Scientist: How does a binder grip a surface where charged side chains alternate with small nonpolar patches? It has to cover the patches without stranding the charges. Our target is a YCII-related domain-containing protein from Actinomycetes, and the binder is a nanobody.

Target: MATFAVTYTYSDATTAGRDEHRPRHVEFLKSVFEEGLLVKSGPFGPEEAPGALLIIKGENKVEVETLMNRDPFHQNNLIDQREIRQWNIFFGADQN

Starting nanobody: EVQLVESGGGLVQAGGSLRLSCVASGITLSDDYNAWYRQPPGNERDWVATIYGGKTHYADSVKGRFTVSRDNAKNTLYLQMNSLEPEDTATYYCWDQDNFIWGQGTLVTVSS

This is the structural model for those sequences.
Amino acid sequence: MATFAVTYTYSDATTAGRDEHRPRHVEFLKSVFEEGLLVKSGPFGPEEAPGALLIIKGENKVEVETLMNRDPFHQNNLIDQREIRQWNIFFGADQN
Amino acid sequence: EVQLVESGGGLVQAGGSLRLSCVASGITLSDDYNAWYRQPPGNERDWVATIYGGKTHYADSVKGRFTVSRDNAKNTLYLQMNSLEPEDTATYYCWDQDNFIWGQGTLVTVSS
């Protein structure tokens, strides 16, 4: 099972829509975390362009794409750009 | 023992004002994404206002009339509601994103 870096880029135009769907979005992420597939996630800091980083486990990119398509933010067109890239951990691979 | 408890709801005439409070226990609000939602009778929960990192955002229907704020010393989230309209009638809930927890709600009824 490989590790993937998923990044979201948001625009200001979707701030209201993201707030409307945020409880369902967080519920989705909680379910992925409880399945053991979400390693870490969070929004970028307030001084950065709006977005988020999610660290997801999957067998391949297509599987991760299929999983992340279930995100209510994706389903409601609230993500300007989503990138999914395999991430090979050099430091910190083994620990919490 | 982690909970959010809303208060300050009640019956108010159109044009009036109310201030809602949401007191957190077992968690700290100071760095969290916090928001107010409302559920009109027979409808889904709608987003009202958000505070995160000192920034605030409002639904178009309440912009200019409602103000969200947070008092970190009291671990309390507030919603000041002015120029209330009958359409503002709903149960108001506070929400904490980091702990995925809702309050039990406080009913606001605006009569004409």

Colleague: All structures and effects on binding here are computational judgments from a modelled interface, not measurements. Numbering runs sequentially along each chain, without an antibody scheme.

The starting binder lies against a helical stretch of the target. Its CDR1 Tyr33 hydrogen-bonds to target Asp19 and Arg22, while CDR2 Thr50 and His57 touch Asp19 and Thr15, respectively. In CDR3, Trp95, Gln97 and Phe100 gather around target Val26. Framework Tyr37, Trp47 and Trp102 cover the target between Ala16 and Pro23.

Scientist: Take that as the reference, meaning the best design so far. What do the binder mutations Y33D+Q97L do?

Colleague: This candidate is expected to be a much weaker binder, with no reliable placement on the target. Asp would replace Tyr33's ring with a negative charge near target Asp19, and Leu would remove Gln97's polar tip beside target Arg22. Either could contribute.

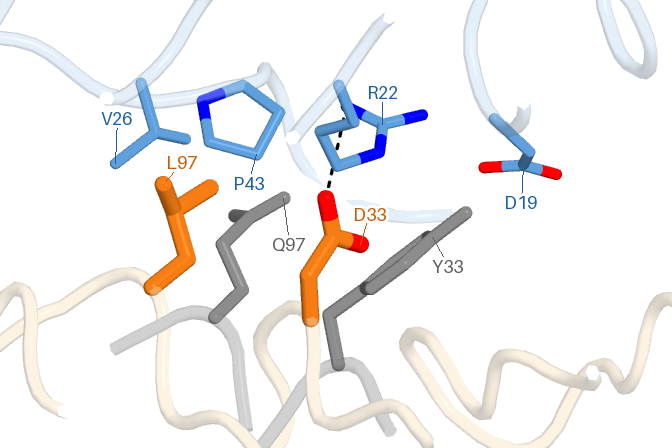
Q97L and Y33D near target Asp19, Arg22, Val26 and Pro43, with old side chains gray, new ones orange and target residues blue. In every panel, a dashed line is a polar contact in that particular model; only those that persist from model to model count as bonds in the text.

Scientist: What about G53Y+F100N?

Colleague: The modelled interface improves, and this becomes the reference. In CDR2, Tyr53 rests on target Pro46, where glycine had no lasting contact. Binder Tyr52 also reaches Pro46 and hydrogen-bonds to the target's Phe44 backbone, while binder Lys55 bonds to the Pro46 backbone. Asn100 keeps target Val26 but lets go of Lys30, and Tyr33 loses its hydrogen bonds. Aromatic rings pack well against proline, so the newly engaged loop plausibly outweighs those losses, though neither mutation is tested alone.

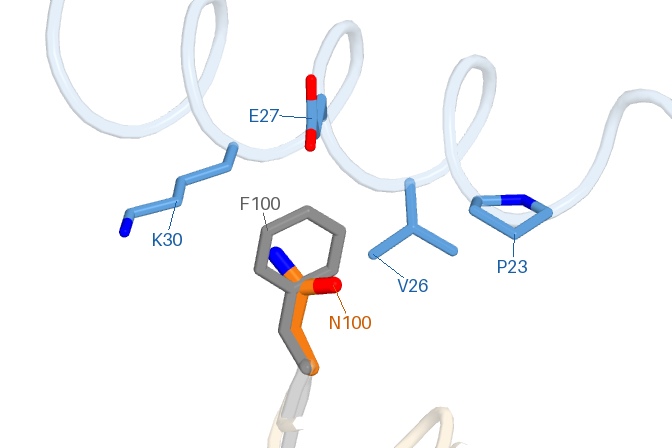
F100N beside target Pro23, Val26, Glu27 and Lys30.

Scientist: And G54S+D98K?

Colleague: Computed binding goes up, so both are carried into the reference. Neither position, in CDR2 or CDR3, touches the target consistently before or after. Binder Gln97 gains packing against target Arg22, perhaps through a shift in loop shape, but direct contacts leave the gain largely unexplained.

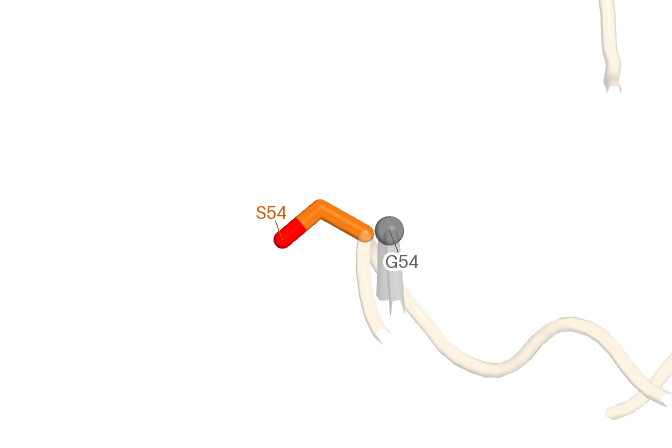
G54S, with no target residue close enough to be drawn.

Scientist: How does T50F+N100E compare?

Colleague: The modelled interaction gets much weaker. In the reference, Thr50 hydrogen-bonds to target Asp19 and Asn100 to target Glu27. Phe50 packs against Asp19 and Arg22 but has no hydroxyl to offer. Glu100 forms a salt bridge with target Lys30, yet sits near the like-charged Glu27. The lost bonds and repulsion probably outweigh the additions.

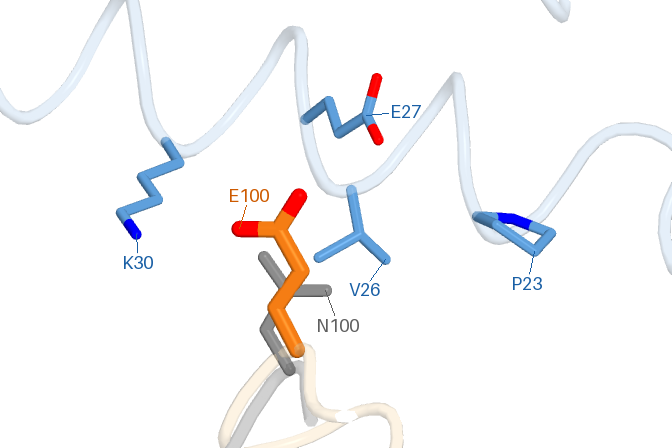
N100E among target Pro23, Val26, Glu27 and Lys30.

Scientist: What happens with D32N+Y53H?

Colleague: The pair is predicted to diminish binding. In CDR1, Asp32 only grazes target Pro43, and Asn32 has no lasting contact. His53 still meets target Pro46, but binder Tyr52 comes off Pro43. The smaller, more polar ring may support CDR2 less well.

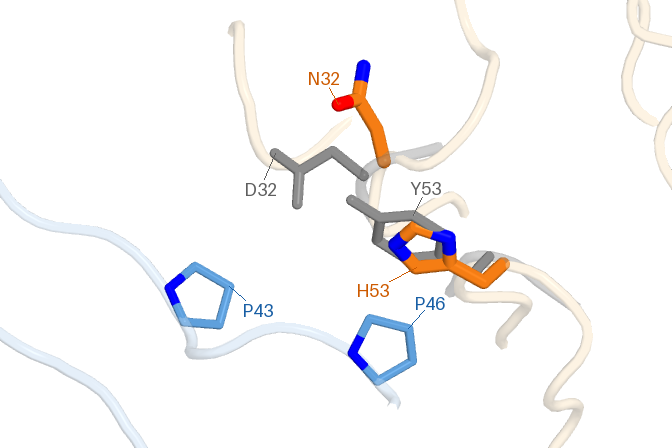
Y53H and D32N near target Pro43 and Pro46.

Scientist: Suppose the pair is D32N+N100F.

Colleague: Computed binding goes down. Phe100 spreads over target Pro23, Val26 and Glu27, but cannot make Asn100's hydrogen bond to Glu27. That bond may matter more than extra coverage. However, Asn32 again loses the light touch on target Pro43 and could contribute to both declines.

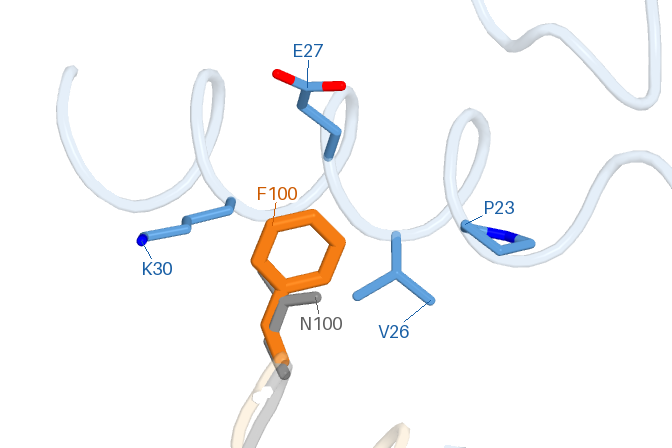
N100F beside target Pro23, Val26, Glu27 and Lys30.

Scientist: What comes of Y33T+Y52I?

Colleague: The modelled interface deteriorates sharply, leaving no dependable pose. In the reference, Tyr33 spans target Arg22 and Pro43, while Tyr52 covers Pro43 and Pro46 and bonds to the Phe44 backbone. Short, branched side chains probably cannot bridge those distances.

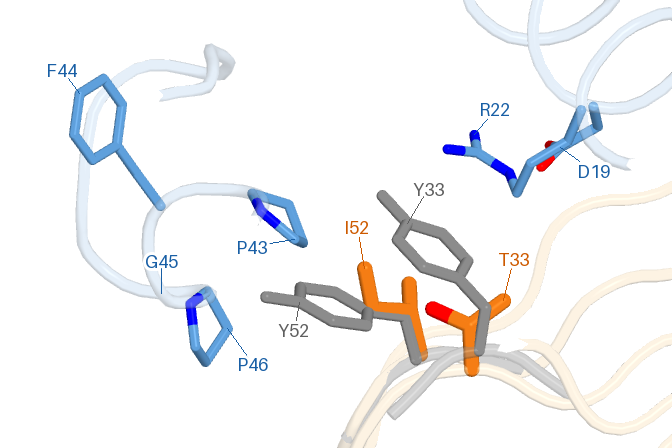
Y52I and Y33T overlaid on the reference pose, near target Arg22 and Pro43 through Pro46.

Scientist: And H57K+W95V?

Colleague: This is expected to be a far weaker binder, and its position on the target is uncertain. Trp95 normally covers target Arg22, Pro23 and Val26, a span valine is unlikely to fill. Lys also replaces the His57 ring that rests on target Thr15, so the effects are entangled.

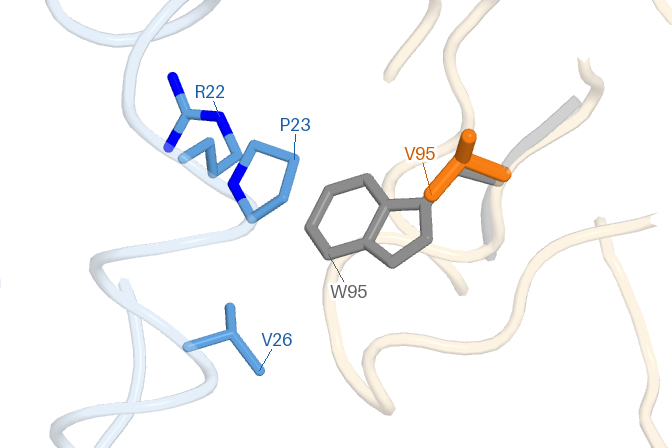
W95V overlaid on the reference pose, beside target Arg22, Pro23 and Val26.

Scientist: How about Y33V+Y52L?

Colleague: Computed binding falls steeply, again without a trustworthy pose. Both replacements are hydrophobic, but they lack the tyrosines' flat faces around target Pro43, and leucine's side chain cannot hydrogen-bond to the Phe44 backbone. Greasiness alone appears insufficient.

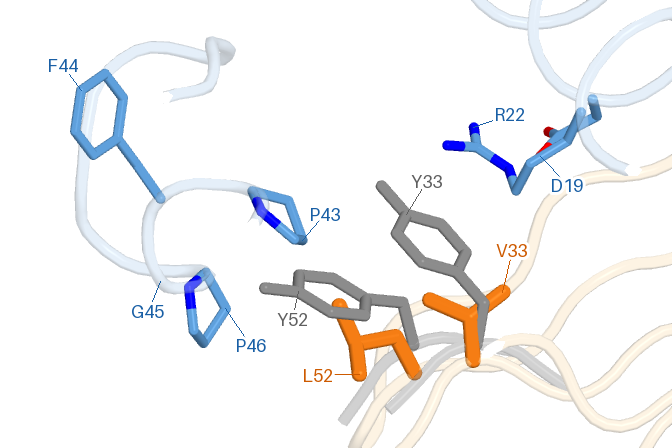
Y52L and Y33V overlaid on the reference pose, near target Arg22 and Pro43 through Pro46.

Scientist: Where does H57T+Q97A land?

Colleague: Computed binding is about unchanged, and the reference stays. Thr57 trades histidine's packing on target Thr15 for a hydrogen bond to Asp19, while binder Thr50 loses its own bond to that aspartate. Ala97 gives up target Arg22 and just brushes Val26. Both positions seem tolerant, unless a gain at one masks a loss at the other.

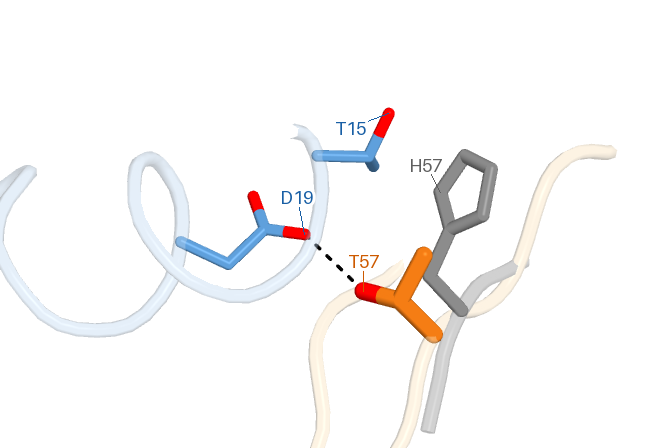
H57T beside target Thr15 and Asp19.

Scientist: What does Y52N+Y53A do?

Colleague: It is predicted to diminish binding greatly. Neither replacement keeps steady contact with the target's Pro43 to Pro46 segment. Binder Tyr33 also loses Pro43, and Lys55 loses both its packing and its backbone bond at Pro46. The two rings seem to hold their neighbours in place.

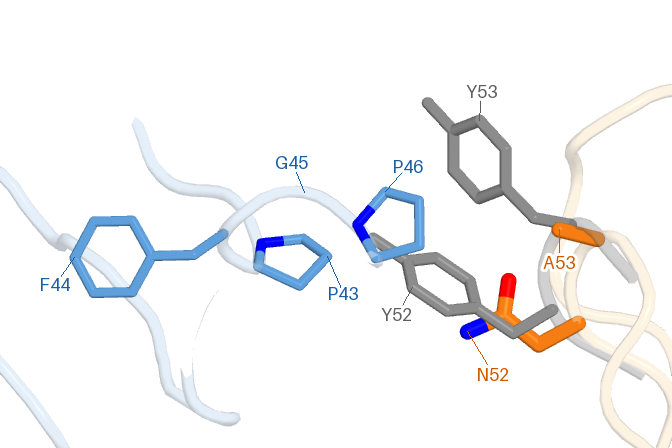
Y52N and Y53A facing target Pro43, Phe44, Gly45 and Pro46.

Scientist: And Y52D+Y53P at the same positions?

Colleague: The modelled interaction gets far weaker. Both positions disengage from the target's prolines. Binder Tyr33 leaves Pro43, and the hydrogen bonds from Thr50 to target Asp19 and Lys55 to target Pro46 disappear. Aspartate is a poor match for nonpolar rings, and proline may also distort CDR2.

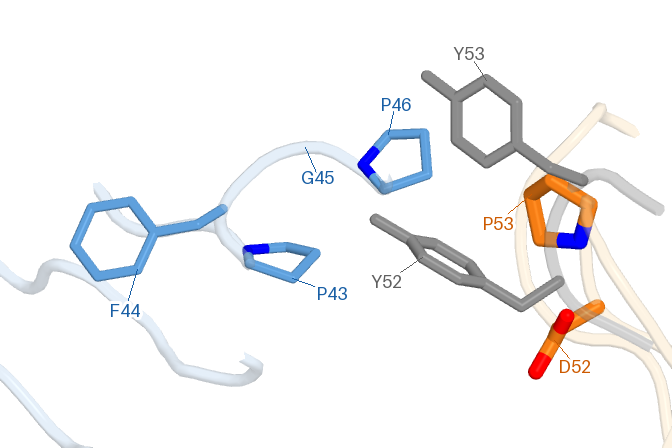
Y52D and Y53P facing target Pro43, Phe44, Gly45 and Pro46.

Scientist: What is the prediction for Y33N+Y53S?

Colleague: The candidate is expected to be a much weaker binder, with no credible docking arrangement. Small polar groups replace the rings that cover target Arg22, Pro43 and Pro46. Keeping Tyr52 evidently does not make up for that.

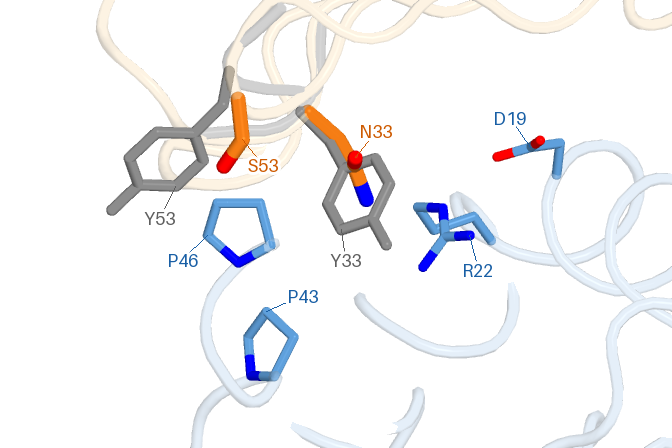
Y33N and Y53S overlaid on the reference pose, near target Asp19, Arg22, Pro43 and Pro46.

Scientist: How does Y33R+T50I fare?

Colleague: The modelled interface deteriorates severely, and no pose is convincing. Arginine could in principle pair with target Asp19, but it would put a positive charge where Tyr33 lies against target Arg22. Isoleucine, meanwhile, removes the Thr50 hydroxyl that bonds to Asp19.

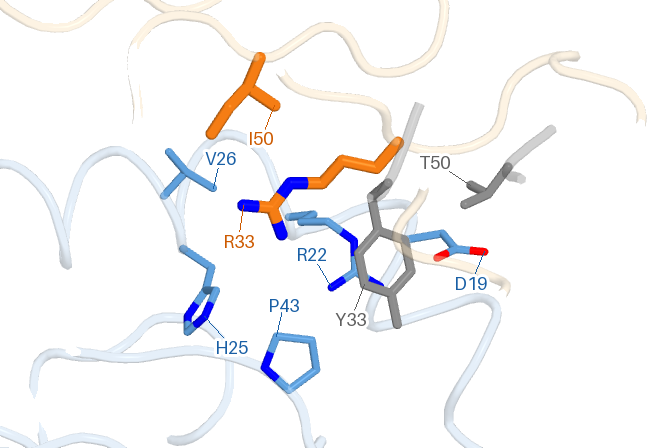
Y33R and T50I near target Asp19, Arg22, His25, Val26 and Pro43.

Scientist: What about H57T+W95M?

Colleague: Computed binding goes down a long way. Met95 merely skims target Pro23, whereas tryptophan covers Arg22, Pro23 and Val26. Thr57 touches target Thr15 and bonds to Asp19, and binder Gln97 gains a hydrogen bond to Arg22. Since H57T is tolerated alongside Q97A, losing the broad indole ring is the likelier cause.

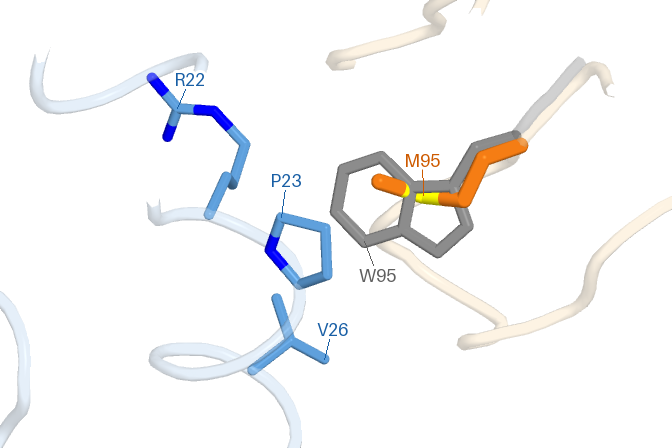
W95M beside target Arg22, Pro23 and Val26.

Scientist: Consider Y33T+Y52E.

Colleague: This is predicted to diminish binding heavily. Neither new side chain holds on to the target, so the tyrosines' contacts from Arg22 to Pro46 vanish. Binder Lys55 lets go of Pro46 too. Glutamate has length, but its charged tip seems ill suited to covering prolines.

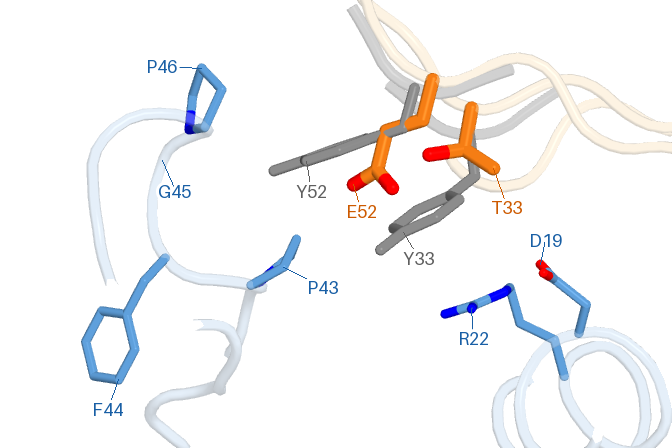
Y52E and Y33T near target Asp19, Arg22 and Pro43 through Pro46.

Scientist: And Y33T+Y53F?

Colleague: The modelled interaction gets much weaker, with no well-defined pose. Phenylalanine preserves the kind of ring that meets target Pro46, whereas threonine removes the one spanning Arg22 and Pro43. That points toward Y33T, although a role for Tyr53's hydroxyl cannot be excluded.

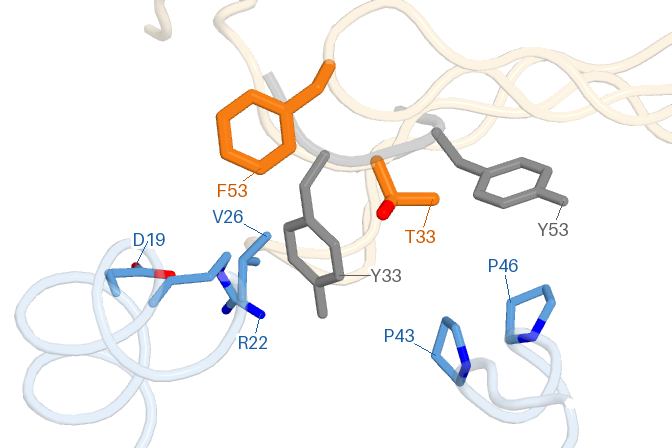
Y33T and Y53F near target Asp19, Arg22, Val26, Pro43 and Pro46.

Scientist: What does Q97Y+N100Y give?

Colleague: It is expected to be a weaker binder. Tyr97 touches target Arg22 and Val26, as glutamine does. Tyr100 keeps Val26 and the hydrogen bond to Glu27, adding packing on Glu27 and Lys30. These contacts don't explain the decline, though the extra bulk might strain CDR3.

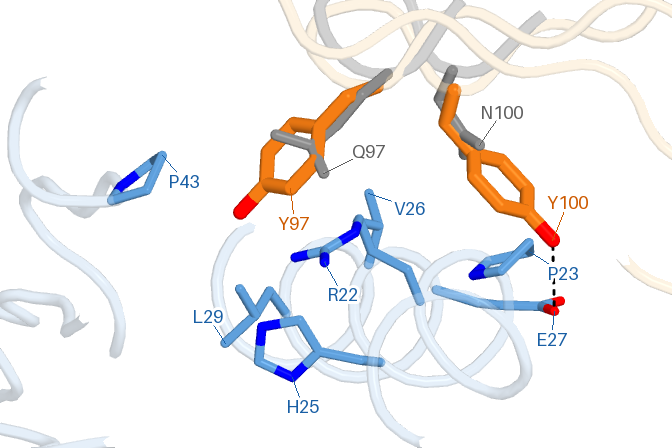
N100Y and Q97Y near target Arg22, Pro23, Val26, Glu27 and Pro43.

Scientist: How about Y33L+Y53D?

Colleague: The modelled interface deteriorates markedly. Leu33 keeps target Arg22 but misses Pro43, and Asp53 makes only glancing contact with Pro46. Binder Tyr52, though unchanged, loses both prolines and its bond to the Phe44 backbone. The three tyrosines appear to work as a unit.

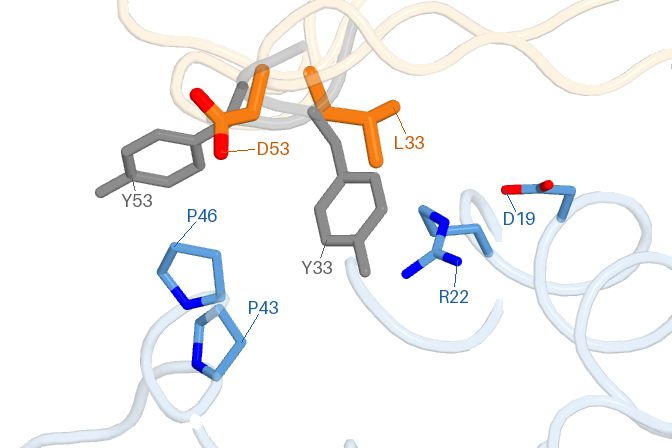
Y33L and Y53D near target Asp19, Arg22, Pro43 and Pro46.

Scientist: Which design is best overall?

Colleague: The one carrying G53Y+G54S+D98K+F100N. It is expected to be a much stronger binder than the start, and its modelled interface is confident, although framework Arg45 sits near the like-charged target Arg24.

Final nanobody: EVQLVESGGGLVQAGGSLRLSCVASGITLSDDYNAWYRQPPGNERDWVATIYYSKTHYADSVKGRFTVSRDNAKNTLYLQMNSLEPEDTATYYCWDQKNNIWGQGTLVTVSS

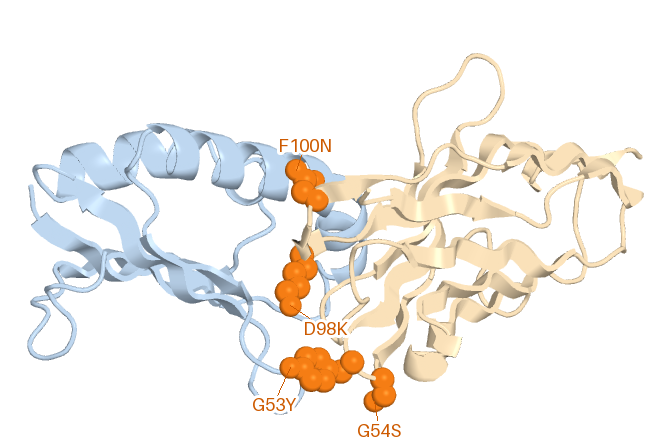
The final complex, with the target pale blue, the binder pale orange and side chains that differ from the start as orange spheres.

Scientist: So what does this target want from a binder?

Colleague: The predictions favor broad aromatic side chains across both the helix and the proline-bearing segment. Binder Trp95 covers target Arg22, Pro23 and Val26, Tyr33 links Arg22 to Pro43, and Tyr52 and Tyr53 cover Pro46, with Tyr52 and Lys55 bonding to the target backbone. Framework Tyr37, Trp47 and Trp102 also line the helix, though they are never varied.

Beside the target's acids, the predictions favor small neutral hydrogen-bond donors: Thr50 for Asp19 and Asn100 for Glu27. Binder positions 57 and 97 look more forgiving, and Ser54 and Lys98 are worth keeping despite their unclear role.

They disfavor replacing the rings at 33, 52, 53 and 95 with aliphatic, small polar or charged side chains, putting an acid beside Glu27, or adding CDR3 bulk merely to gain contact. Because mutations come in pairs, each single-position preference remains an inference.